The binder covered a largely acidic surface of the antirestriction protein ArdA from a Rhodocyclaceae bacterium, made up of helices and neighbouring strands and loops. All structures and changes in binding described here were computational predictions, unconfirmed by measurement.

Target sequence: MKGDTEIDNSADTIDSRDIIDRIEYLRNEEGGDQFTDEEAAELAALTALAEEAEGYCDDWQYGATLIRESYFEDYAQEMASDIGAINNDYGWPLNCIDWEQAARELKQDYTSFDFDGVTYYGR

Starting 90-residue minibinder: GRDILEIIIKFLRRFARKYPEFRDYYLRRLIERLRELIDRYNDGEDVKPAIRRAILLTEYILYRYSRLHPELEDDVRALIREIKKELYAQ

In silico complex, binder last:
């Protein structure tokens, strides 16, 4: 059933359409006898996230990908590997790339959002 | 899996035929990457994480094209949205 899976801030990436579907599901369940305090907290957190992010993500309704801050450096490495066949698994000197700096430069295209105390990036 | 990757490749090739200026190194590398994923799937590997990454890369590359060629922004955005729609439906 669409939106019947809990969304929390542990995933490396979140699709905005999953957030939209989950909010709709929880709103339809709100006020019922089986609606829990945990579901109410989830609905509040997802609603706050969506309200902030939809103003900065042009494709929010079509699918924006939110990338967890802890995963963003790996994401940058994967893009560089796919484009230029370079990653940290190579020997010297390719294993000396400053990926923290590369990730900071890539982040310039992204906006940060809070999801229950965890930072996600979207564009 | 495999059907999603083939759908993406078909869209990218159709787009490149319509707009030859997008037949560059980055688009060629993306298509090669998608074909590698099909090969790994045929070899029995679990490619779901790799498919998720390929979608992100596809979106980023196409978005870069819209920034480099603002006159094509609407066409690129429509292609990105069609790919997203097809992949989400699966």
């Amino acid at each position: 059933m669409k939106g019947d899976t809990e969304i929390d801030n542990s995933a490396d990436t979140i699709d905005s359409r999953d957030i939209i579907d989950r909010i709709e599901y929880l709103r339809n369940e709100e006020g019922g006898d089986q609606f829990t305090d945990e579901e109410a907290a989830e609905l509040a957190a997802l609603t706050a996230l969506a309200e902030e992010a939809e103003g900065y993500c042009d494709d929010w309704q079509y699918g924006a990908t939110l990338i967890r801050e802890s995963y963003f450096e790996d994401y940058a490495q994967e893009m560089a590997s796919d484009i230029g066949a370079i990653n940290n698994d190579y020997g010297w000197p390719l294993n000396c790339i400053d990926w923290e700096q590369a990730a900071r430069e890539l982040k310039q295209d992204y906006t940060s959002f809070d999801f229950d105390g965890v930072t996600y990036y979207g564009r | 899996g495999r059907d999603i990757l083939e759908i993406i490749i078909k869209f990218l090739r159709r787009f490149a035929r319509k707009y030859p200026e997008f037949r560059d190194y980055y688009l060629r590398r993306l298509i090669e990457r998608l074909r590698e994923l099909i090969d790994r799937y045929n070899d029995g590997e679990d490619v779901k994480p790799a498919i998720r990454r390929a979608i992100l890369l596809t979106e980023y590359i196409l978005y870069r094209y819209s920034r480099l060629h603002p006159e094509l922004e609407d066409d690129v955005r429509a292609l990105i949205r069609e790919i997203k729609k097809e992949l989400y439906a699966q």

Each variant was built from and compared with the baseline, the best design up to that point. All substitutions were in the binder.

Variant 1 combined p.Tyr25Glu, p.Glu59Arg and p.Lys84Arg. Tyr25 (helix 2) had hydrogen-bonded to the target's Ile83 backbone, Glu59 (helix 3) had lain near target Asp59, and Lys84 (helix 4) had engaged target Arg17, Asp59 and Gly63. The variant scored far below the baseline. It had no reliable bound model, and no single substitution could be blamed.

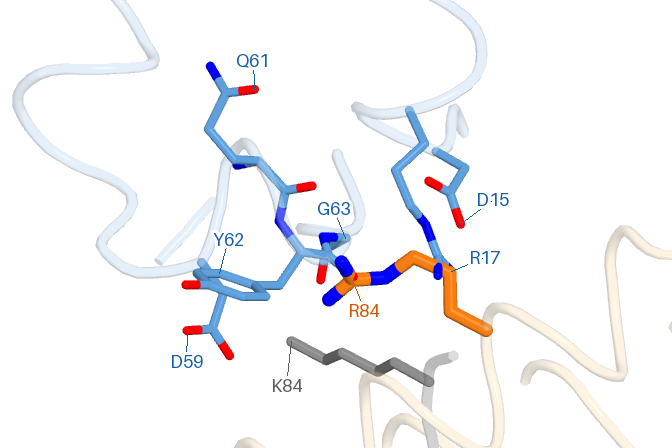
p.Lys84Arg overlaid on the baseline pose near target Arg17, Asp59 and Gly63, with the old side chain gray, the new orange and target residues blue. Throughout, dashed lines are the polar contacts of just the one model drawn; the text counts only contacts that most of the models share.

Variant 2, p.Glu59Ala, removed the binder carboxylate near the like-charged target Asp59. This was predicted to weaken binding greatly, and the binder could not be placed with confidence. Removing an apparent repulsion might have been expected to help, so the contacts did not explain the result.

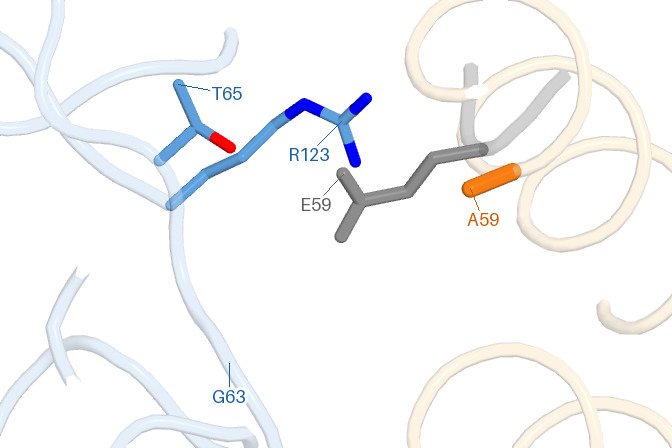
p.Glu59Ala overlaid on the baseline pose, with target Gly63, Thr65 and Arg123.

Variant 3, p.Leu56Asp, replaced a helix 3 leucine that had rested against target Thr65 and Tyr75. It was predicted to improve binding and became the baseline. Asp56 hydrogen-bonded to both residues and made a backbone hydrogen bond with target Arg123. The site's hydroxyl groups probably suited a short polar acceptor better than a hydrocarbon.

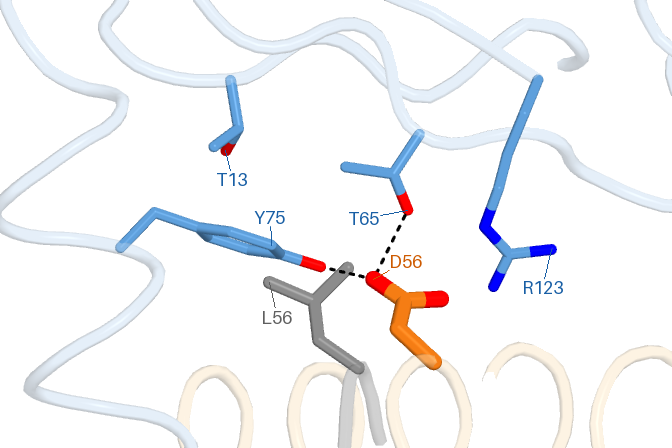
p.Leu56Asp with target Thr65, Tyr75 and Arg123.

Variant 4 paired p.Asp56Phe, at that hydrogen-bonding site, with p.Tyr60His in the same helix. Tyr60 had contacted target Leu106, Asp109 and Arg123, hydrogen-bonding to Asp109. The pair was predicted to be strongly deleterious and gave no dependable pose. Phenylalanine could not have reproduced the aspartate's side-chain hydrogen bonds, although the histidine may also have contributed.

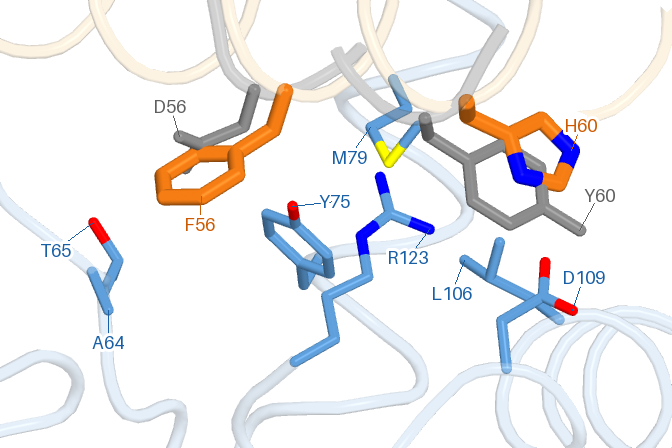
p.Asp56Phe and p.Tyr60His with target Thr65, Tyr75, Leu106 and Asp109.

Variant 5, p.Tyr60Leu, changed only the tyrosine lying against target Leu106, Asp109 and Arg123. It was predicted to be neutral and was not retained. Leu60 still touched Asp109 and Arg123, suggesting that the ring and its hydrogen bond were dispensable in this pose.

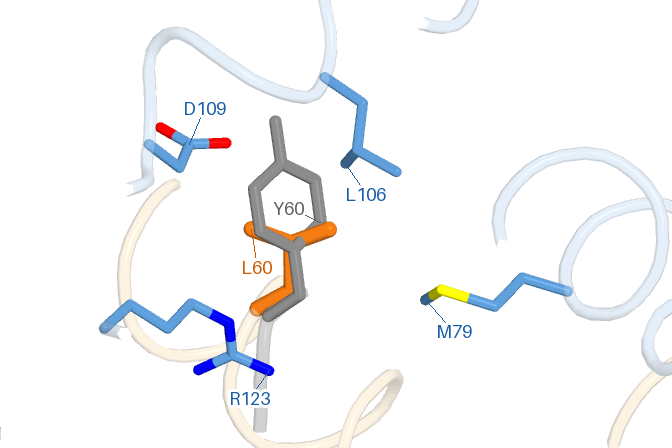
p.Tyr60Leu with target Leu106, Asp109 and Arg123.

Variant 6 introduced p.Leu57Asn and p.Glu59Arg in helix 3, where Leu57 had packed against target Met79 and Ile83 and Glu59 had neighboured target Asp59. Binding was predicted to be severely impaired, with no credible complex. Asparagine may have suited its hydrophobic neighbours poorly, but every variant lacking Glu59 had lost its pose.

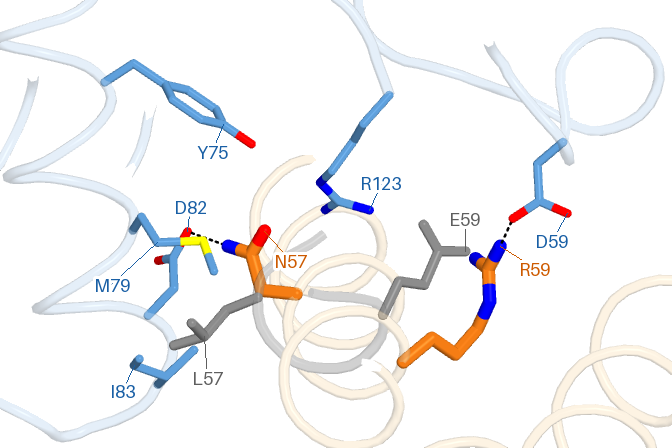
p.Leu57Asn and p.Glu59Arg with target Asp59, Met79 and Ile83.

Variant 7 carried p.Leu37Val (helix 2), p.Val47Pro (helix 3) and p.Arg77Lys (helix 4). Leu37 and Val47 had made no persistent target contact, and Arg77 had only grazed target Asp58. The variant scored far above the baseline and replaced it. The binder shifted: Val37 met target Asp82, Lys77 formed a salt bridge with Asp58, and Pro47 remained without a steady partner. Binder Arg52 exchanged target Asp15 for Glu78, while binder Arg33 reached target Ser81 and Gly84. The gain may have reflected this reseating and could not be assigned to one substitution.

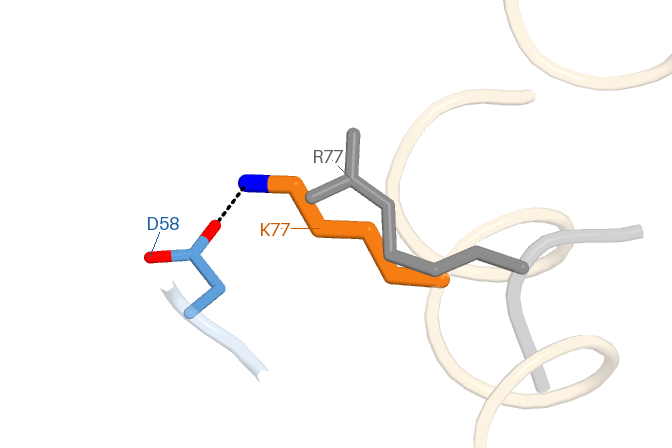
p.Arg77Lys with target Asp58, the old binder overlaid on the new pose.

Variant 8 comprised p.Leu57Arg, p.Ile61Asn and p.Lys77His. Leu57 had leaned on target Ile83, Ile61 (helix 3) had brushed it, and Lys77 had paired with target Asp58. The set was predicted to weaken binding markedly. Arg57 formed a salt bridge with target Asp82 and Asn61 touched Ile83, but His77 had no stable contact, and binder Arg33 lost its hydrogen bonds to the target backbone. These losses possibly outweighed the new ion pairs.

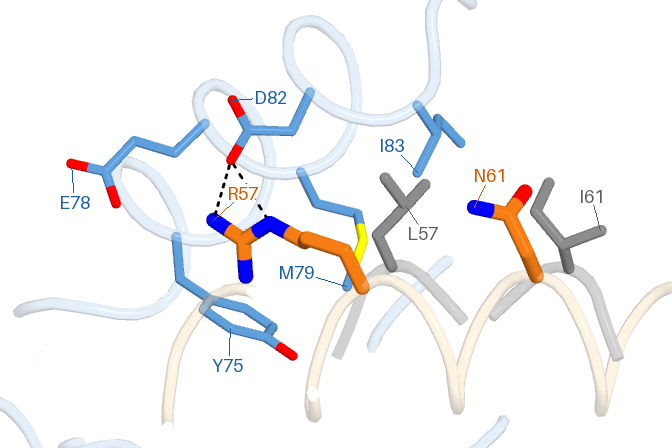
p.Leu57Arg and p.Ile61Asn with target Met79, Asp82 and Ile83.

Variant 9, p.Tyr60Trp, enlarged a side chain that now sat against target Met79, Ile83 and Leu106. It scored far below the baseline. Trp60 kept all three partners, but binder Asp56 lost its hydrogen bond to target Thr65. The bulkier ring may have disturbed that nearby polar site.

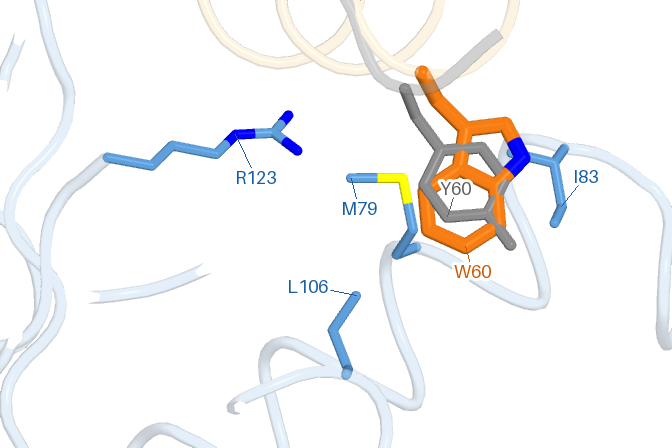
p.Tyr60Trp with target Met79, Ile83 and Leu106.

Variant 10, p.Arg67Lys, altered a helix 3 arginine that had paired with target Asp109 while lying near the positive target Arg123. The change was predicted to be neutral and was set aside. Lys67 preserved the salt bridge without the close approach to Arg123, so either cation appeared adequate.

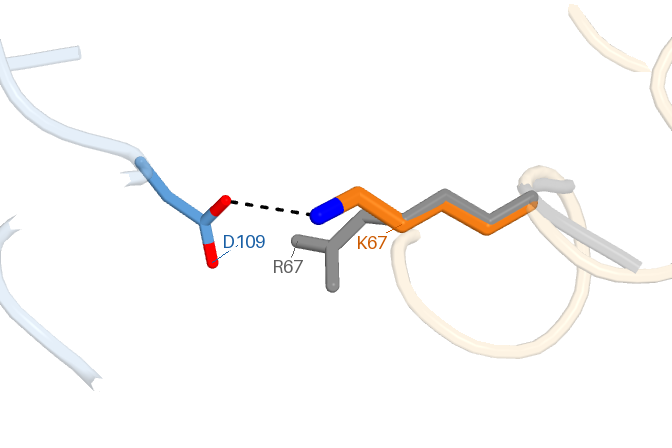
p.Arg67Lys with target Asp109.

Variant 11 combined p.Val37Thr, p.Arg40Asp and p.Tyr88Gly. Val37 had contacted target Asp82, Arg40 (helix 2) had skimmed target Ser81 and Asn88, and Tyr88 (helix 4) had lain against target Arg17. The combination was predicted to be highly deleterious, and its placement was uncertain. Added negative charge near an acidic surface and loss of the aromatic ring were both plausible causes.

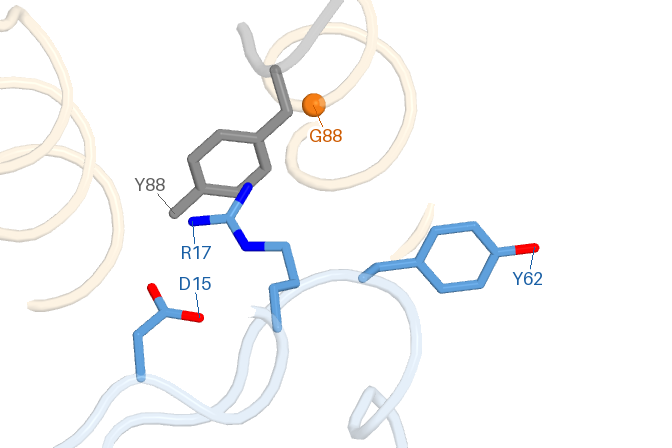
p.Tyr88Gly with target Asp15, Arg17 and Tyr62.

In variant 12, p.Arg52Ile and p.Asp56Glu changed helix 3 residues that had formed, respectively, a salt bridge with target Glu78 and hydrogen bonds with target Thr65 and Tyr75. They were predicted to impair binding substantially. Ile52 only grazed target Asp15 and Thr65, while Glu56 still bonded to Thr65 but merely rested against Tyr75. The missing charge, the longer acid, or both were probably responsible.

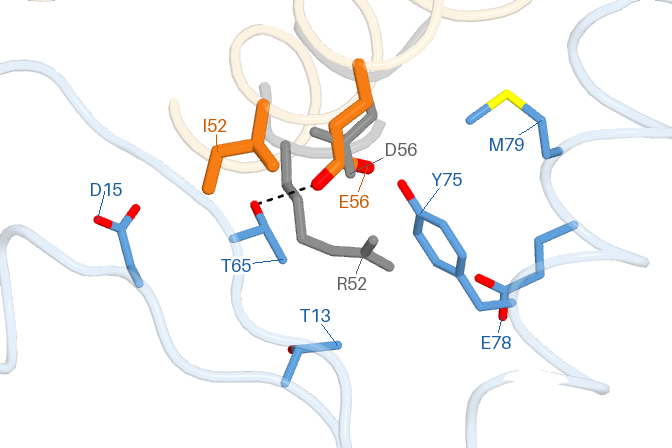
p.Arg52Ile and p.Asp56Glu with target Thr65, Tyr75 and Glu78.

Variant 13 joined p.Ser66Ala, at a helix 3 position without lasting target contact, to p.Arg67Lys, at the partner of target Asp109. It was predicted to strengthen binding and became the baseline. Lys67 kept the salt bridge, Ala66 made no steady contact, and binder Arg53 gained a salt bridge with target Glu78. Because p.Arg67Lys alone had scored level with the same baseline, the gain pointed to alanine, alone or with the lysine, perhaps through helix stabilization.

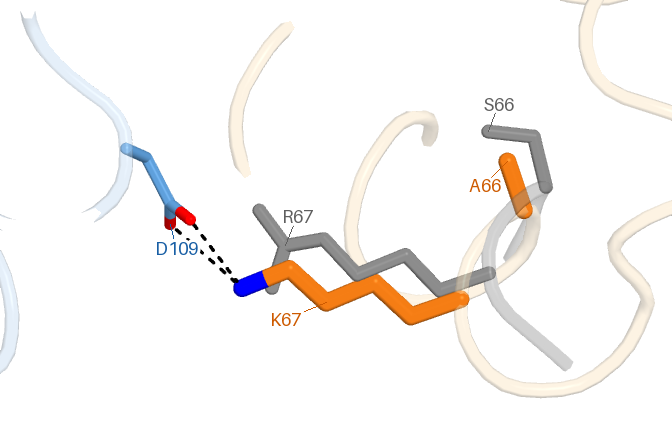
p.Ser66Ala and p.Arg67Lys with target Asp109.

Variant 14 carried p.Arg29Asn and p.Arg35Glu in helix 2 and p.Arg81Ile in helix 4. Arg29 had hydrogen-bonded to the target's Ile83 backbone, Arg35 had lacked a regular partner, and Arg81 had engaged target Asp58, Asp59 and Tyr62. The variant scored far below the baseline. Asn29 made only glancing contacts, Glu35 had no steady ones, Ile81 kept only Tyr62, and binder Arg33 lost its backbone partners. Reduced positive charge and a loosened helix 2 may both have mattered.

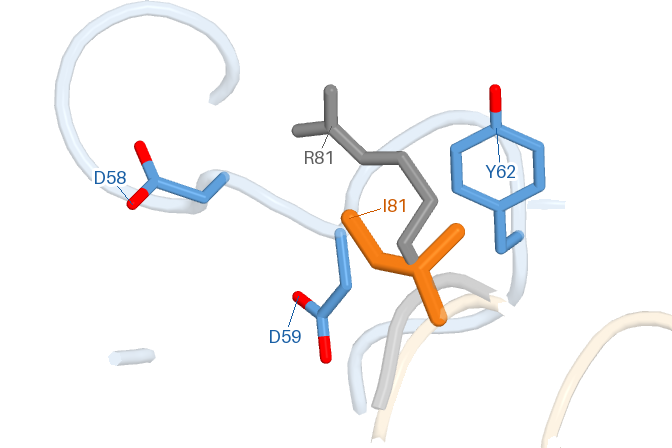
p.Arg81Ile with target Asp58, Asp59 and Tyr62.

Variant 15 comprised p.Arg33His, p.Asp56Glu and p.Tyr60Arg. Arg33 (helix 2) had hydrogen-bonded to the backbone of target Ser81 and Asp82, Asp56 had bonded to target Thr65 and Tyr75, and Tyr60 had covered target Met79, Ile83 and Leu106. Binding was predicted to weaken sharply. His33 scarcely reached Asp82, Glu56 lay near that like-charged residue, and Arg60 formed salt bridges with it and target Glu78. These bridges apparently could not replace the original contacts.

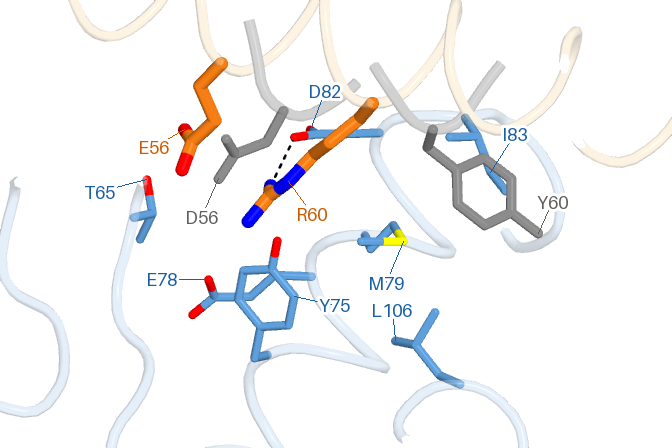
p.Asp56Glu and p.Tyr60Arg with target Thr65, Tyr75, Glu78 and Asp82.

Variant 16, p.Lys85Arg, replaced a helix 4 lysine lying against target Tyr62. It scored about level with the baseline and was not adopted. Arg85 kept the contact and added a hydrogen bond to Tyr62, which evidently contributed little.

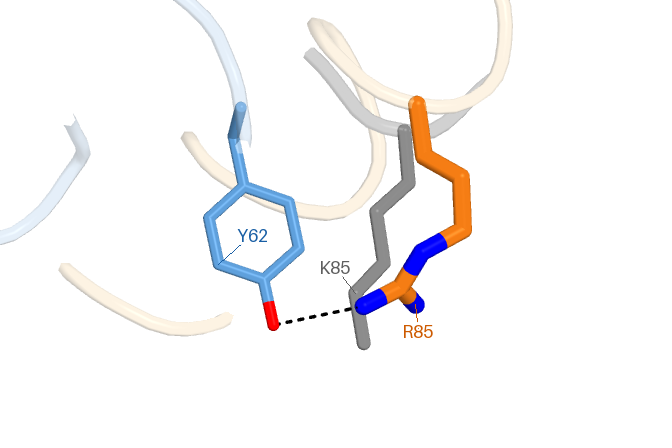
p.Lys85Arg with target Tyr62.

Variant 17 isolated p.Arg81Ile. Arg81 had hydrogen-bonded to the target's Asp58 backbone, formed a salt bridge with Asp59 and packed against Tyr62. The substitution was predicted to be neutral, leaving the baseline unchanged. Ile81 retained only the Tyr62 contact, so the polar interactions seemed dispensable. The decline in variant 14 therefore probably involved its helix 2 substitutions.

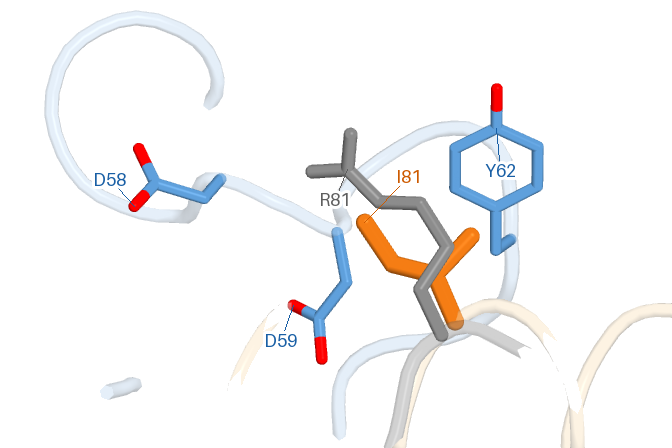
p.Arg81Ile with target Asp58, Asp59 and Tyr62.

The best design was variant 13, carrying p.Leu37Val, p.Val47Pro, p.Leu56Asp, p.Ser66Ala, p.Arg67Lys and p.Arg77Lys. It scored far above the starting design and had a confidently modelled interface.

Final sequence: GRDILEIIIKFLRRFARKYPEFRDYYLRRLIERLREVIDRYNDGEDPKPAIRRAIDLTEYILYRYAKLHPELEDDVKALIREIKKELYAQ

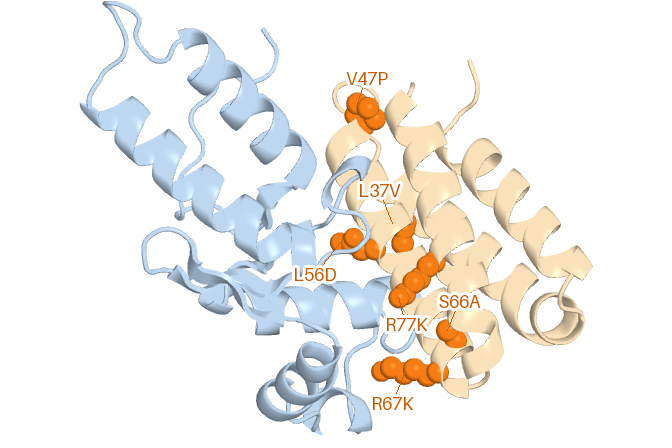
The final complex, with the target pale blue, the binder pale orange and side chains differing from the start as orange spheres.

Overall, the predictions favored a binder with a short hydrogen-bond acceptor, Asp56, facing target Thr65 and Tyr75, beside hydrophobic Leu57 and Tyr60 on the target's Met79, Ile83 and Leu106 patch. Position 60 tolerated leucine in an earlier pose, whereas tryptophan was disfavored. Around this centre, the preferred design presented cations to target acids: Arg52 and Arg53 to Glu78, Lys67 to Asp109, Lys77 to Asp58 and Lys84 to Asp59. Binder Arg29 and Arg33 held the backbone of target Ser81 to Ile83, with Val37 against Asp82, while positions 81 and 85 were more permissive. The predictions argued against removing binder Glu59 despite its like-charged neighbour and, from combined substitutions only, against enlarging Asp56, making position 57 polar or stripping arginines from helix 2. Extra salt bridges were not favored when established hydrogen bonds were lost alongside them.